Side-chain swaps in a nanobody against a DUF4160 protein

The target was a DUF4160 domain-containing protein from Pseudomonadota: MNTIYRDGKVKISVYADHAPVHFHVRTPDGDSAVDLATMTELAGHANRKLLAKAITWALANRPVIQAEWDKLNGA

The starting binder was a nanobody, numbered here sequentially along its chain: QLQLVESGGGLVQAGGSMRLSCAASGTITMYEMGWHRQAPGKQRELVAKIAGKYIKFDDSVKGRFTISRDNTKNTVYLQMNSLKVEDTAVYYCAAWTYSPDGKKYWGQGTQVTVSS

The predicted pose of the binder on its target:
Amino acid sequence: MNTIYRDGKVKISVYADHAPVHFHVRTPDGDSAVDLATMTELAGHANRKLLAKAITWALANRPVIQAEWDKLNGA
Amino acid sequence: QLQLVESGGGLVQAGGSMRLSCAASGTITMYEMGWHRQAPGKQRELVAKIAGKYIKFDDSVKGRFTISRDNTKNTVYLQMNSLKVEDTAVYYCAAWTYSPDGKKYWGQGTQVTVSS
Repeated sequence: MNTIYRDGKVKISVYADHAPVHFHVRTPDGDSAVDLATMTELAGHANRKLLAKAITWALANRPVIQAEWDKLNGA
Repeated sequence: QLQLVESGGGLVQAGGSMRLSCAASGTITMYEMGWHRQAPGKQRELVAKIAGKYIKFDDSVKGRFTISRDNTKNTVYLQMNSLKVEDTAVYYCAAWTYSPDGKKYWGQGTQVTVSS
């Protein structure tokens, strides 16, 4: 697991995991997995406002998330 | 403790259709849901999976099968069309979290037999 973004109570982490390429939005109230290609929630219950904040950052930083995914998942 | 119960299997002639259901004991939007199958003497293999708007099929069933869900009933469906003898298998519903431990839950399976 590697945490690539922190802003207050929200974190974005990438794990060694299966397709699709995704990242985790981690919040005090719960976590969600988000599809990198579509920026839509795959599963979970992260705080809605913190999730939106995380997705805003992720939209601007797709290459950072993709690079970490490739590093952890043996691209 | 998620529990998964498959139904809808049985005997069908080649070219026919069948719909499988998987009733979950919990909220399915917490999981990636999917169908796997195991033919005699073979390893269990992915058939289809769904998480949010993401859907993936094994190439052997693409264009013939569809997967859907009803979140209000916590139920996932596999619609199987244009069935072939090669589709004969026990079909298992599966769910797993996108958590670091990746815990996976399995149903008991439902037999699908396609006769020529």

Nothing was measured in a lab, and every structure and outcome was a computed prediction.

Mutant 1. Swapping Y to V at position 54 and Y to F at position 98 on the binder sent predicted binding far below that of the starting design. In CDR2, Y54 had rested against target P20 and L42. In CDR3, Y98 had lain against target H22, A33, L42 and A43, with its backbone hydrogen-bonded to H24. The mutant could not be placed reliably, and the lost ring at 54 could not be judged apart from the lost hydroxyl at 98.

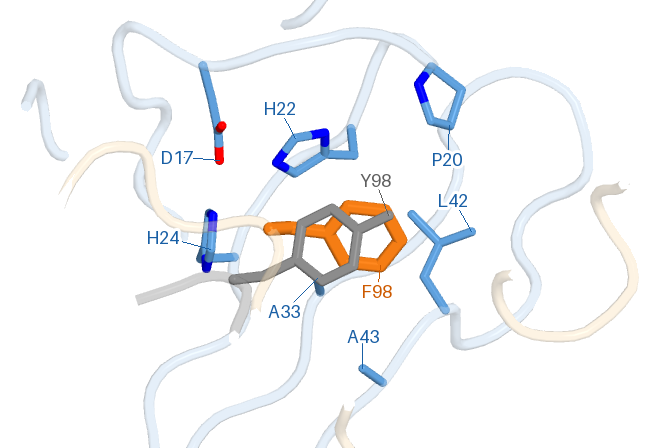
Y to F at position 98, overlaid on the earlier pose, with the old side chain gray, the new one orange and target residues including H22, A33 and L42 blue. Only one of the repeated predictions is pictured each time, with dashes for its possible hydrogen bonds; the discussion ignores those that don't recur across predictions.

Mutant 2. After Y to P at position 98 and S to Q at position 99, the binder was predicted to bind far more loosely than the current lead, still the starting design. No dependable pose emerged. Binder S99 had only grazed target H24, so suspicion fell on the proline, which removed a well-packed ring and would constrain the backbone, though neither swap was tested alone.

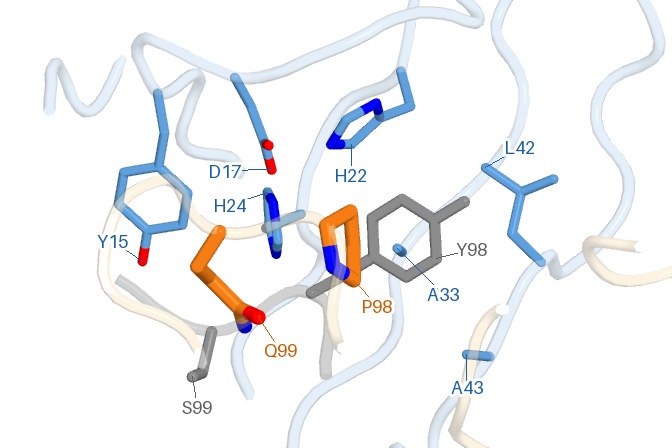
Y to P at position 98 and S to Q at position 99, overlaid on the earlier pose near target D17, H22 and H24.

Mutant 3. In brief, the prediction for Y to D at position 98 was far worse. This single swap left the binder without a credible placement. A short, charged aspartate probably could not cover the largely nonpolar patch around target A33, L42 and A43, and would be costly to strip of water there.

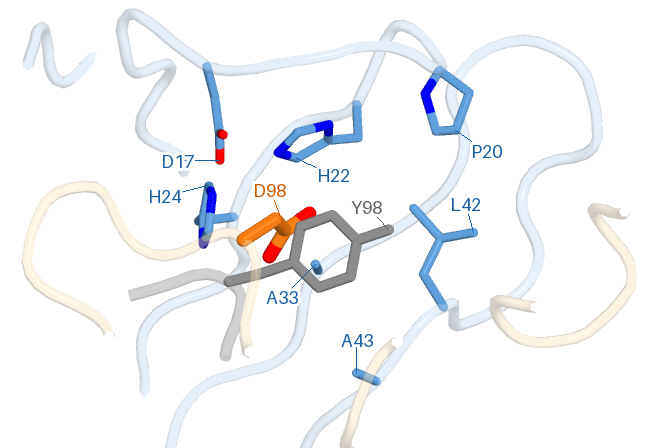
Y to D at position 98, overlaid on the earlier pose beside target H22, A33, L42 and A43.

Mutant 4. With A to W at position 51 and Y to F at position 54, the binder showed a large loss in predicted affinity relative to the current lead. Both original residues had touched target L42, and the new binding arrangement was uncertain. Tryptophan may have been too bulky for a space that held only a methyl group, but the pairing left that unproven.

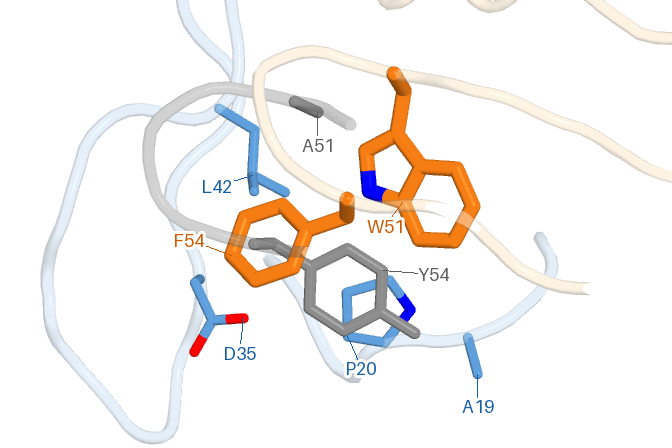
A to W at position 51 and Y to F at position 54, with target A19, P20, D35 and L42.

Mutant 5. The computed effect of Y to T at position 54 with Y to F at position 98 was strongly unfavorable. As in mutant 1, no trustworthy pose remained. Threonine and valine are both short and branched, and may have failed to span target P20 and L42 as the ring had, although the accompanying swap again clouded the comparison.

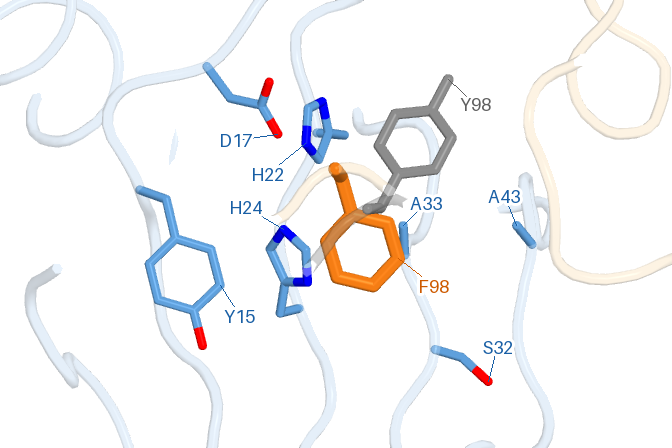
Y to F at position 98, overlaid on the earlier pose among target H22, H24, A33 and A43.

Mutant 6. Modelled target engagement after M to Y at position 30 and K to T at position 53 was comparable to that of the current lead, which stayed in place. In CDR1, Y30 lay against target G44 and H45 as methionine had, and added a hydrogen bond between its backbone and that of G44. Binder position 53 only brushed target T40 with either residue. An extra hydrogen bond thus came with no net gain.

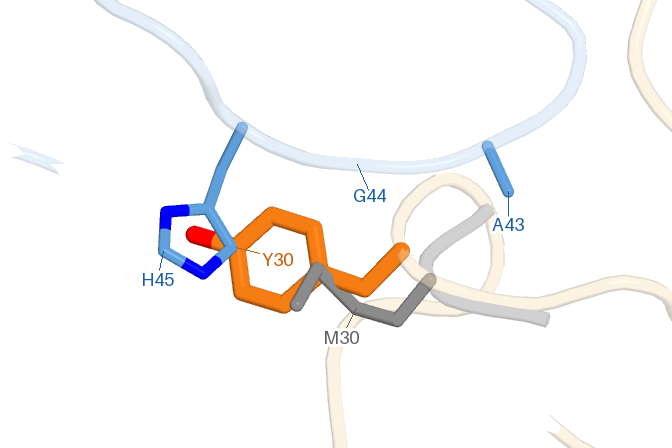
M to Y at position 30, beside target A43, G44 and H45.

Mutant 7. Swapping Y to L at position 31 brought predicted binding sharply down, and the binder lost any well-defined placement. Its Y31 had made only glancing contact with target L42 and A43, so the contacts did not explain the drop. The ring may have helped to shape the binder's own loops.

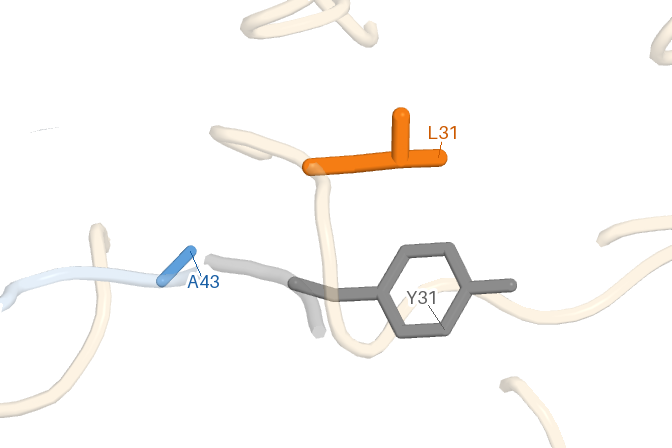
Y to L at position 31, near target A43.

Mutant 8. After K to R at position 49 and W to Q at position 96, the binder was expected to bind more tightly, and both swaps entered the current lead. Binder K49 had hydrogen-bonded to the backbone of target A19. Arginine, with its longer reach and several donor groups, kept that bond and added one to target H18. That was a plausible source of the gain, but the swap at 96 could also have contributed, even though neither residue there touched the target consistently.

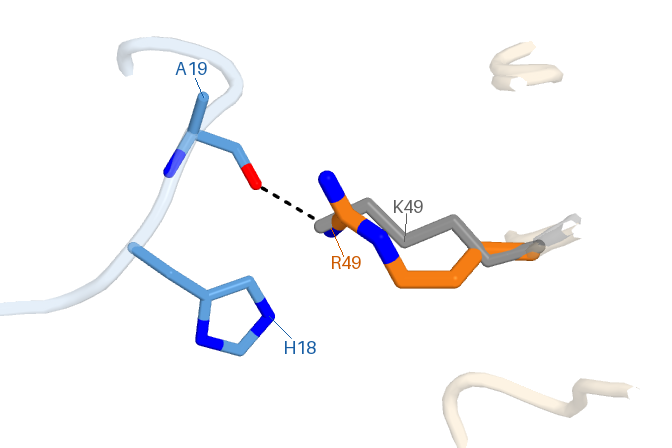
K to R at position 49, with target H18 and A19.

Mutant 9. In a word, the prediction for M to L at position 30 with Y to F at position 54 was better, and both swaps were carried forward. Binder L30 still met target G44 and H45, and binder F54 still met target P20 and L42. The unchanged contacts did not reveal which swap helped. They did suggest that this nonpolar patch had no need of the hydroxyl at 54, which made tryptophan the likelier problem in mutant 4.

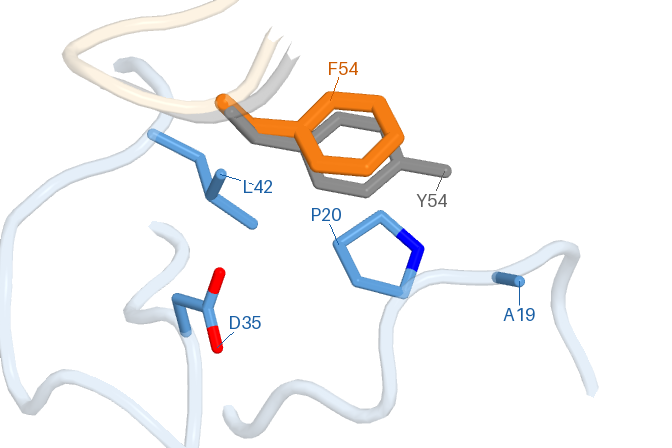
Y to F at position 54, with target A19, P20, D35 and L42.

Mutant 10. With Q to R at position 96, the binder roughly matched the current lead in predicted affinity, so glutamine stayed. Binder Q96 had just skimmed target H18, whereas arginine leaned on it, hydrogen-bonded to it and formed a salt bridge with target D17. Meanwhile binder Y98 lost the contact it had by then made with target H18, along with its backbone bond to H24. The gains and losses may have cancelled.

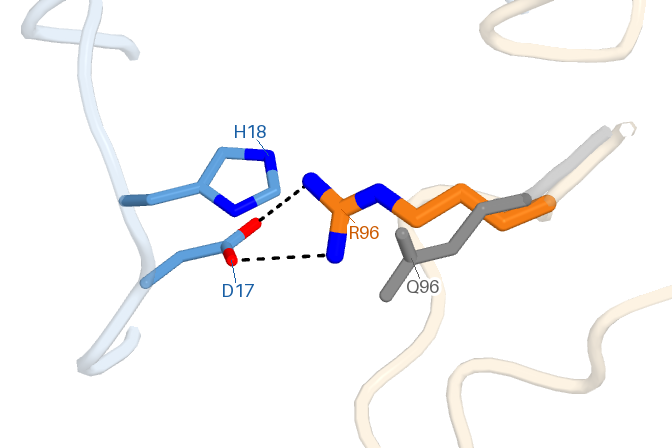
Q to R at position 96, beside target D17 and H18.

Mutant 11. The computed effect of L to F at position 30 with F to I at position 54 was heavily unfavorable, and the complex had no reliable geometry. Position 30 had accepted a ring in mutant 6, whereas every mutant with a branched residue at 54 had fared badly. Losing the flat face against target P20 and L42 was therefore the likelier cause, though that change was never isolated.

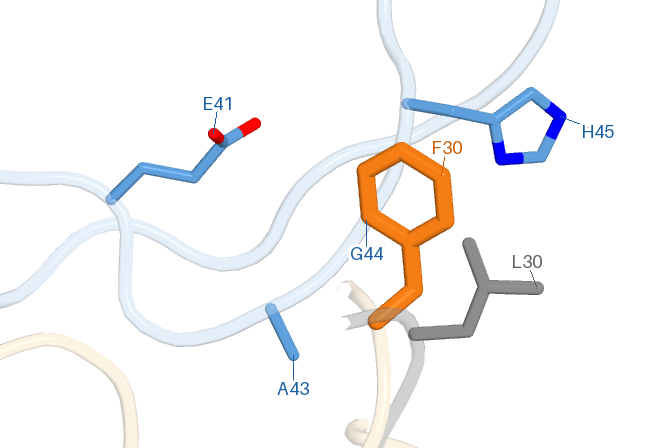
L to F at position 30, overlaid on the earlier pose near target E41, A43, G44 and H45.

Mutant 12. Modelled engagement after R to K at position 49 and Y to F at position 98 was reduced relative to the current lead. Lysine gave up the hydrogen bonds to target H18 and A19 and scarcely reached either. Binder F98 kept the tyrosine's contacts with target H18, H22, A33, L42 and A43, as well as the backbone bond to H24. This pointed toward position 49, without excluding a role for the hydroxyl at 98.

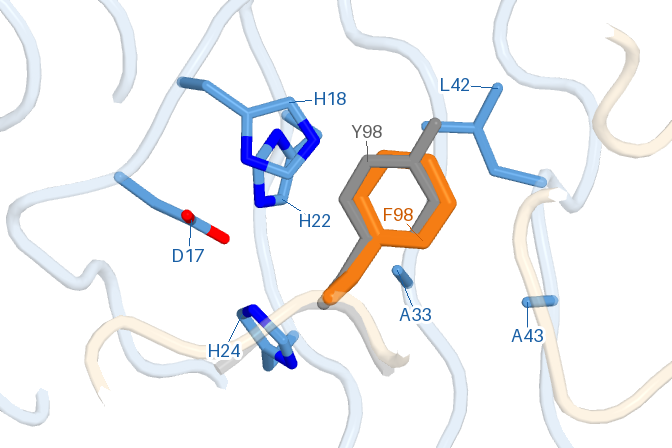
Y to F at position 98, among target H18, H22, A33, L42 and A43.

Mutant 13. Swapping S to G at position 99 moved predicted binding up, and glycine joined the current lead. The backbone at 99 hydrogen-bonded to target D17 both before and after, while binder Y98 lost its backbone bond to target H24. The contacts alone did not account for the gain. Glycine allows backbone angles that other residues disfavor, so it may have let CDR3 settle with less strain.

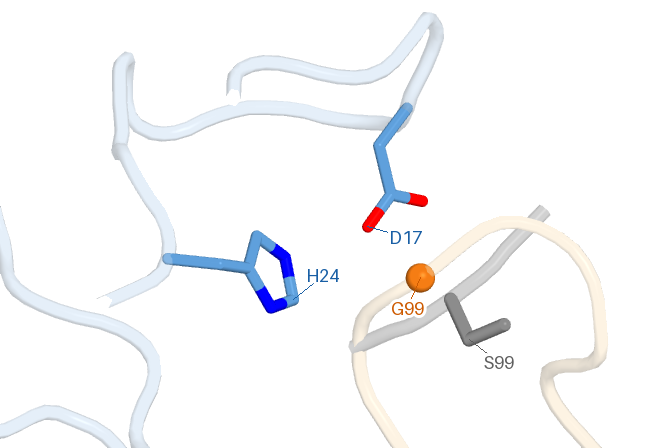
S to G at position 99, with target D17 and H24.

Mutant 14. After Y to L at position 98, the binder was predicted to bind more loosely than the current lead. Leucine still reached target A33 and L42 but no longer covered H18, H22 or A43. Nonpolar character alone was apparently insufficient, and the breadth of a ring seemed necessary to engage the histidines as well.

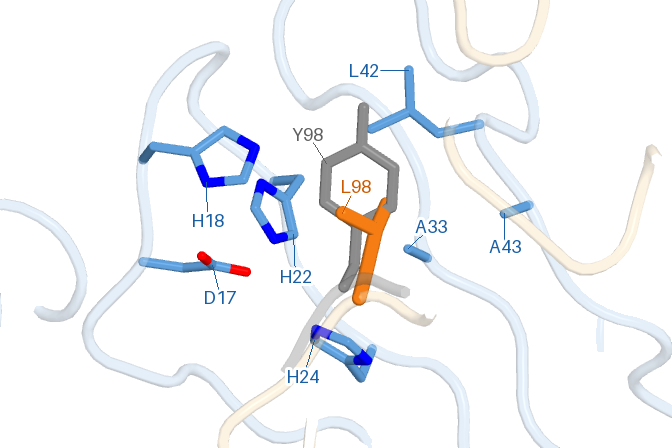
Y to L at position 98, among target H18, H22, A33, L42 and A43.

Mutant 15. Put simply, the prediction for G to R at position 99 was worse. The backbone bond to target D17 disappeared, and arginine only grazed D17 and H24, forming no salt bridge despite the nearby acid. Binder Y98 regained its backbone bond to target H24, evidently without making up the loss. The result fitted the idea that loop shape mattered more than charge at this position.

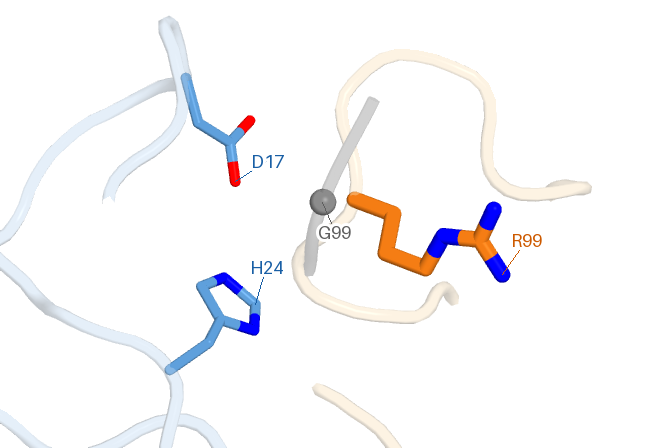
G to R at position 99, near target D17 and H24.

Mutant 16. With R to S at position 49 and Y to W at position 98, the binder showed a steep loss in predicted affinity and had no convincing pose. Serine was probably too short to reach the backbone of target A19, and tryptophan may have overfilled the tyrosine's site. Either or both could have been responsible.

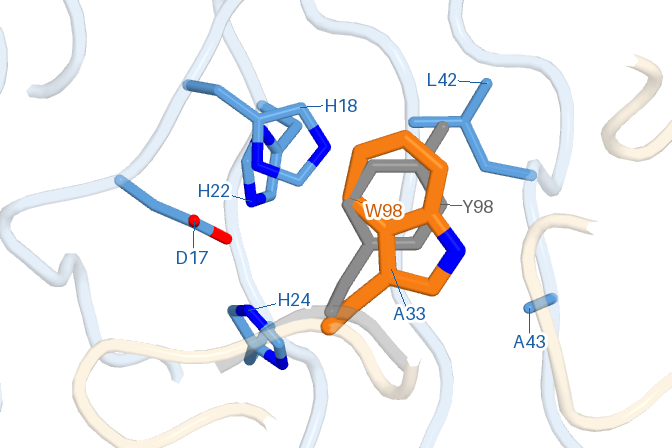
Y to W at position 98, with target H18, H22, A33, L42 and A43.

Mutant 17. The computed effect of A to V at position 51 was strongly unfavorable. Valine still touched target L42, but binder F54 lost its contact with that leucine, and binder Y98 lost its contact with target A43. The added methyl groups seemed to act as a wedge, disturbing both rings while preserving the local contact.

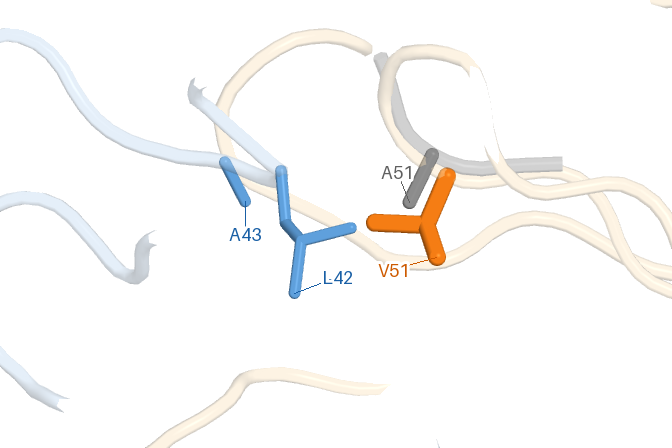
A to V at position 51, beside target L42 and A43.

The best design overall was mutant 13, which had a confidently modelled interface and was predicted to bind far better than the start. It carried M to L at position 30, K to R at 49, Y to F at 54, W to Q at 96 and S to G at 99.

Its sequence was: QLQLVESGGGLVQAGGSMRLSCAASGTITLYEMGWHRQAPGKQRELVARIAGKFIKFDDSVKGRFTISRDNTKNTVYLQMNSLKVEDTAVYYCAAQTYGPDGKKYWGQGTQVTVSS

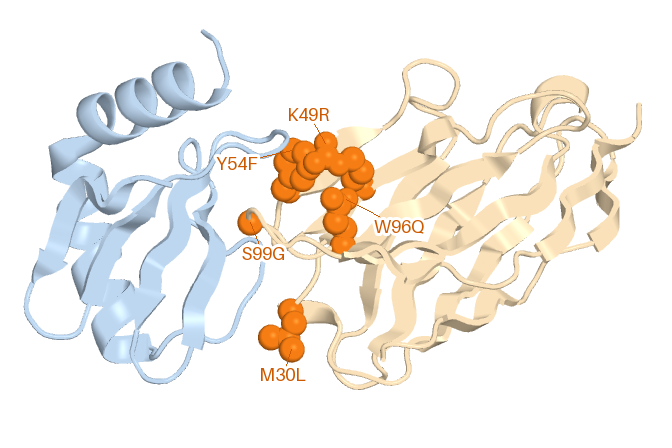
The whole final complex, with the target pale blue, the binder pale orange and the side chains that differ from the start as orange spheres.

Against this target, the predictions favored two binder rings and one small side chain gathered around target L42. Tyrosine suited position 98, where it also covered target H18, H22, A33 and A43. Phenylalanine suited position 54, across target P20 and L42, while position 51 did best as alanine. Binder Y31 was worth keeping despite its slight contact.

Around that core, the favored binder had arginine at 49 to hydrogen-bond to the backbone of target A19, glycine at 99 with its backbone bonded to target D17, and leucine at 30 against target G44 and H45. Position 96 accepted glutamine or arginine. Binder T29 and G52 made backbone-to-backbone bonds with target G44 and L42 respectively, binder E32 hydrogen-bonded to target H18, and binder P100 rested on target Y15.

The predictions argued against extra bulk at 51, leucine at 31, a non-aromatic residue at 98 and arginine at 99. On the evidence of paired swaps only, they also discouraged branched residues at 54, shorter side chains at 49 and tryptophan at 98. Added polar contacts did not reliably improve predicted binding, so each had to be weighed against what it displaced.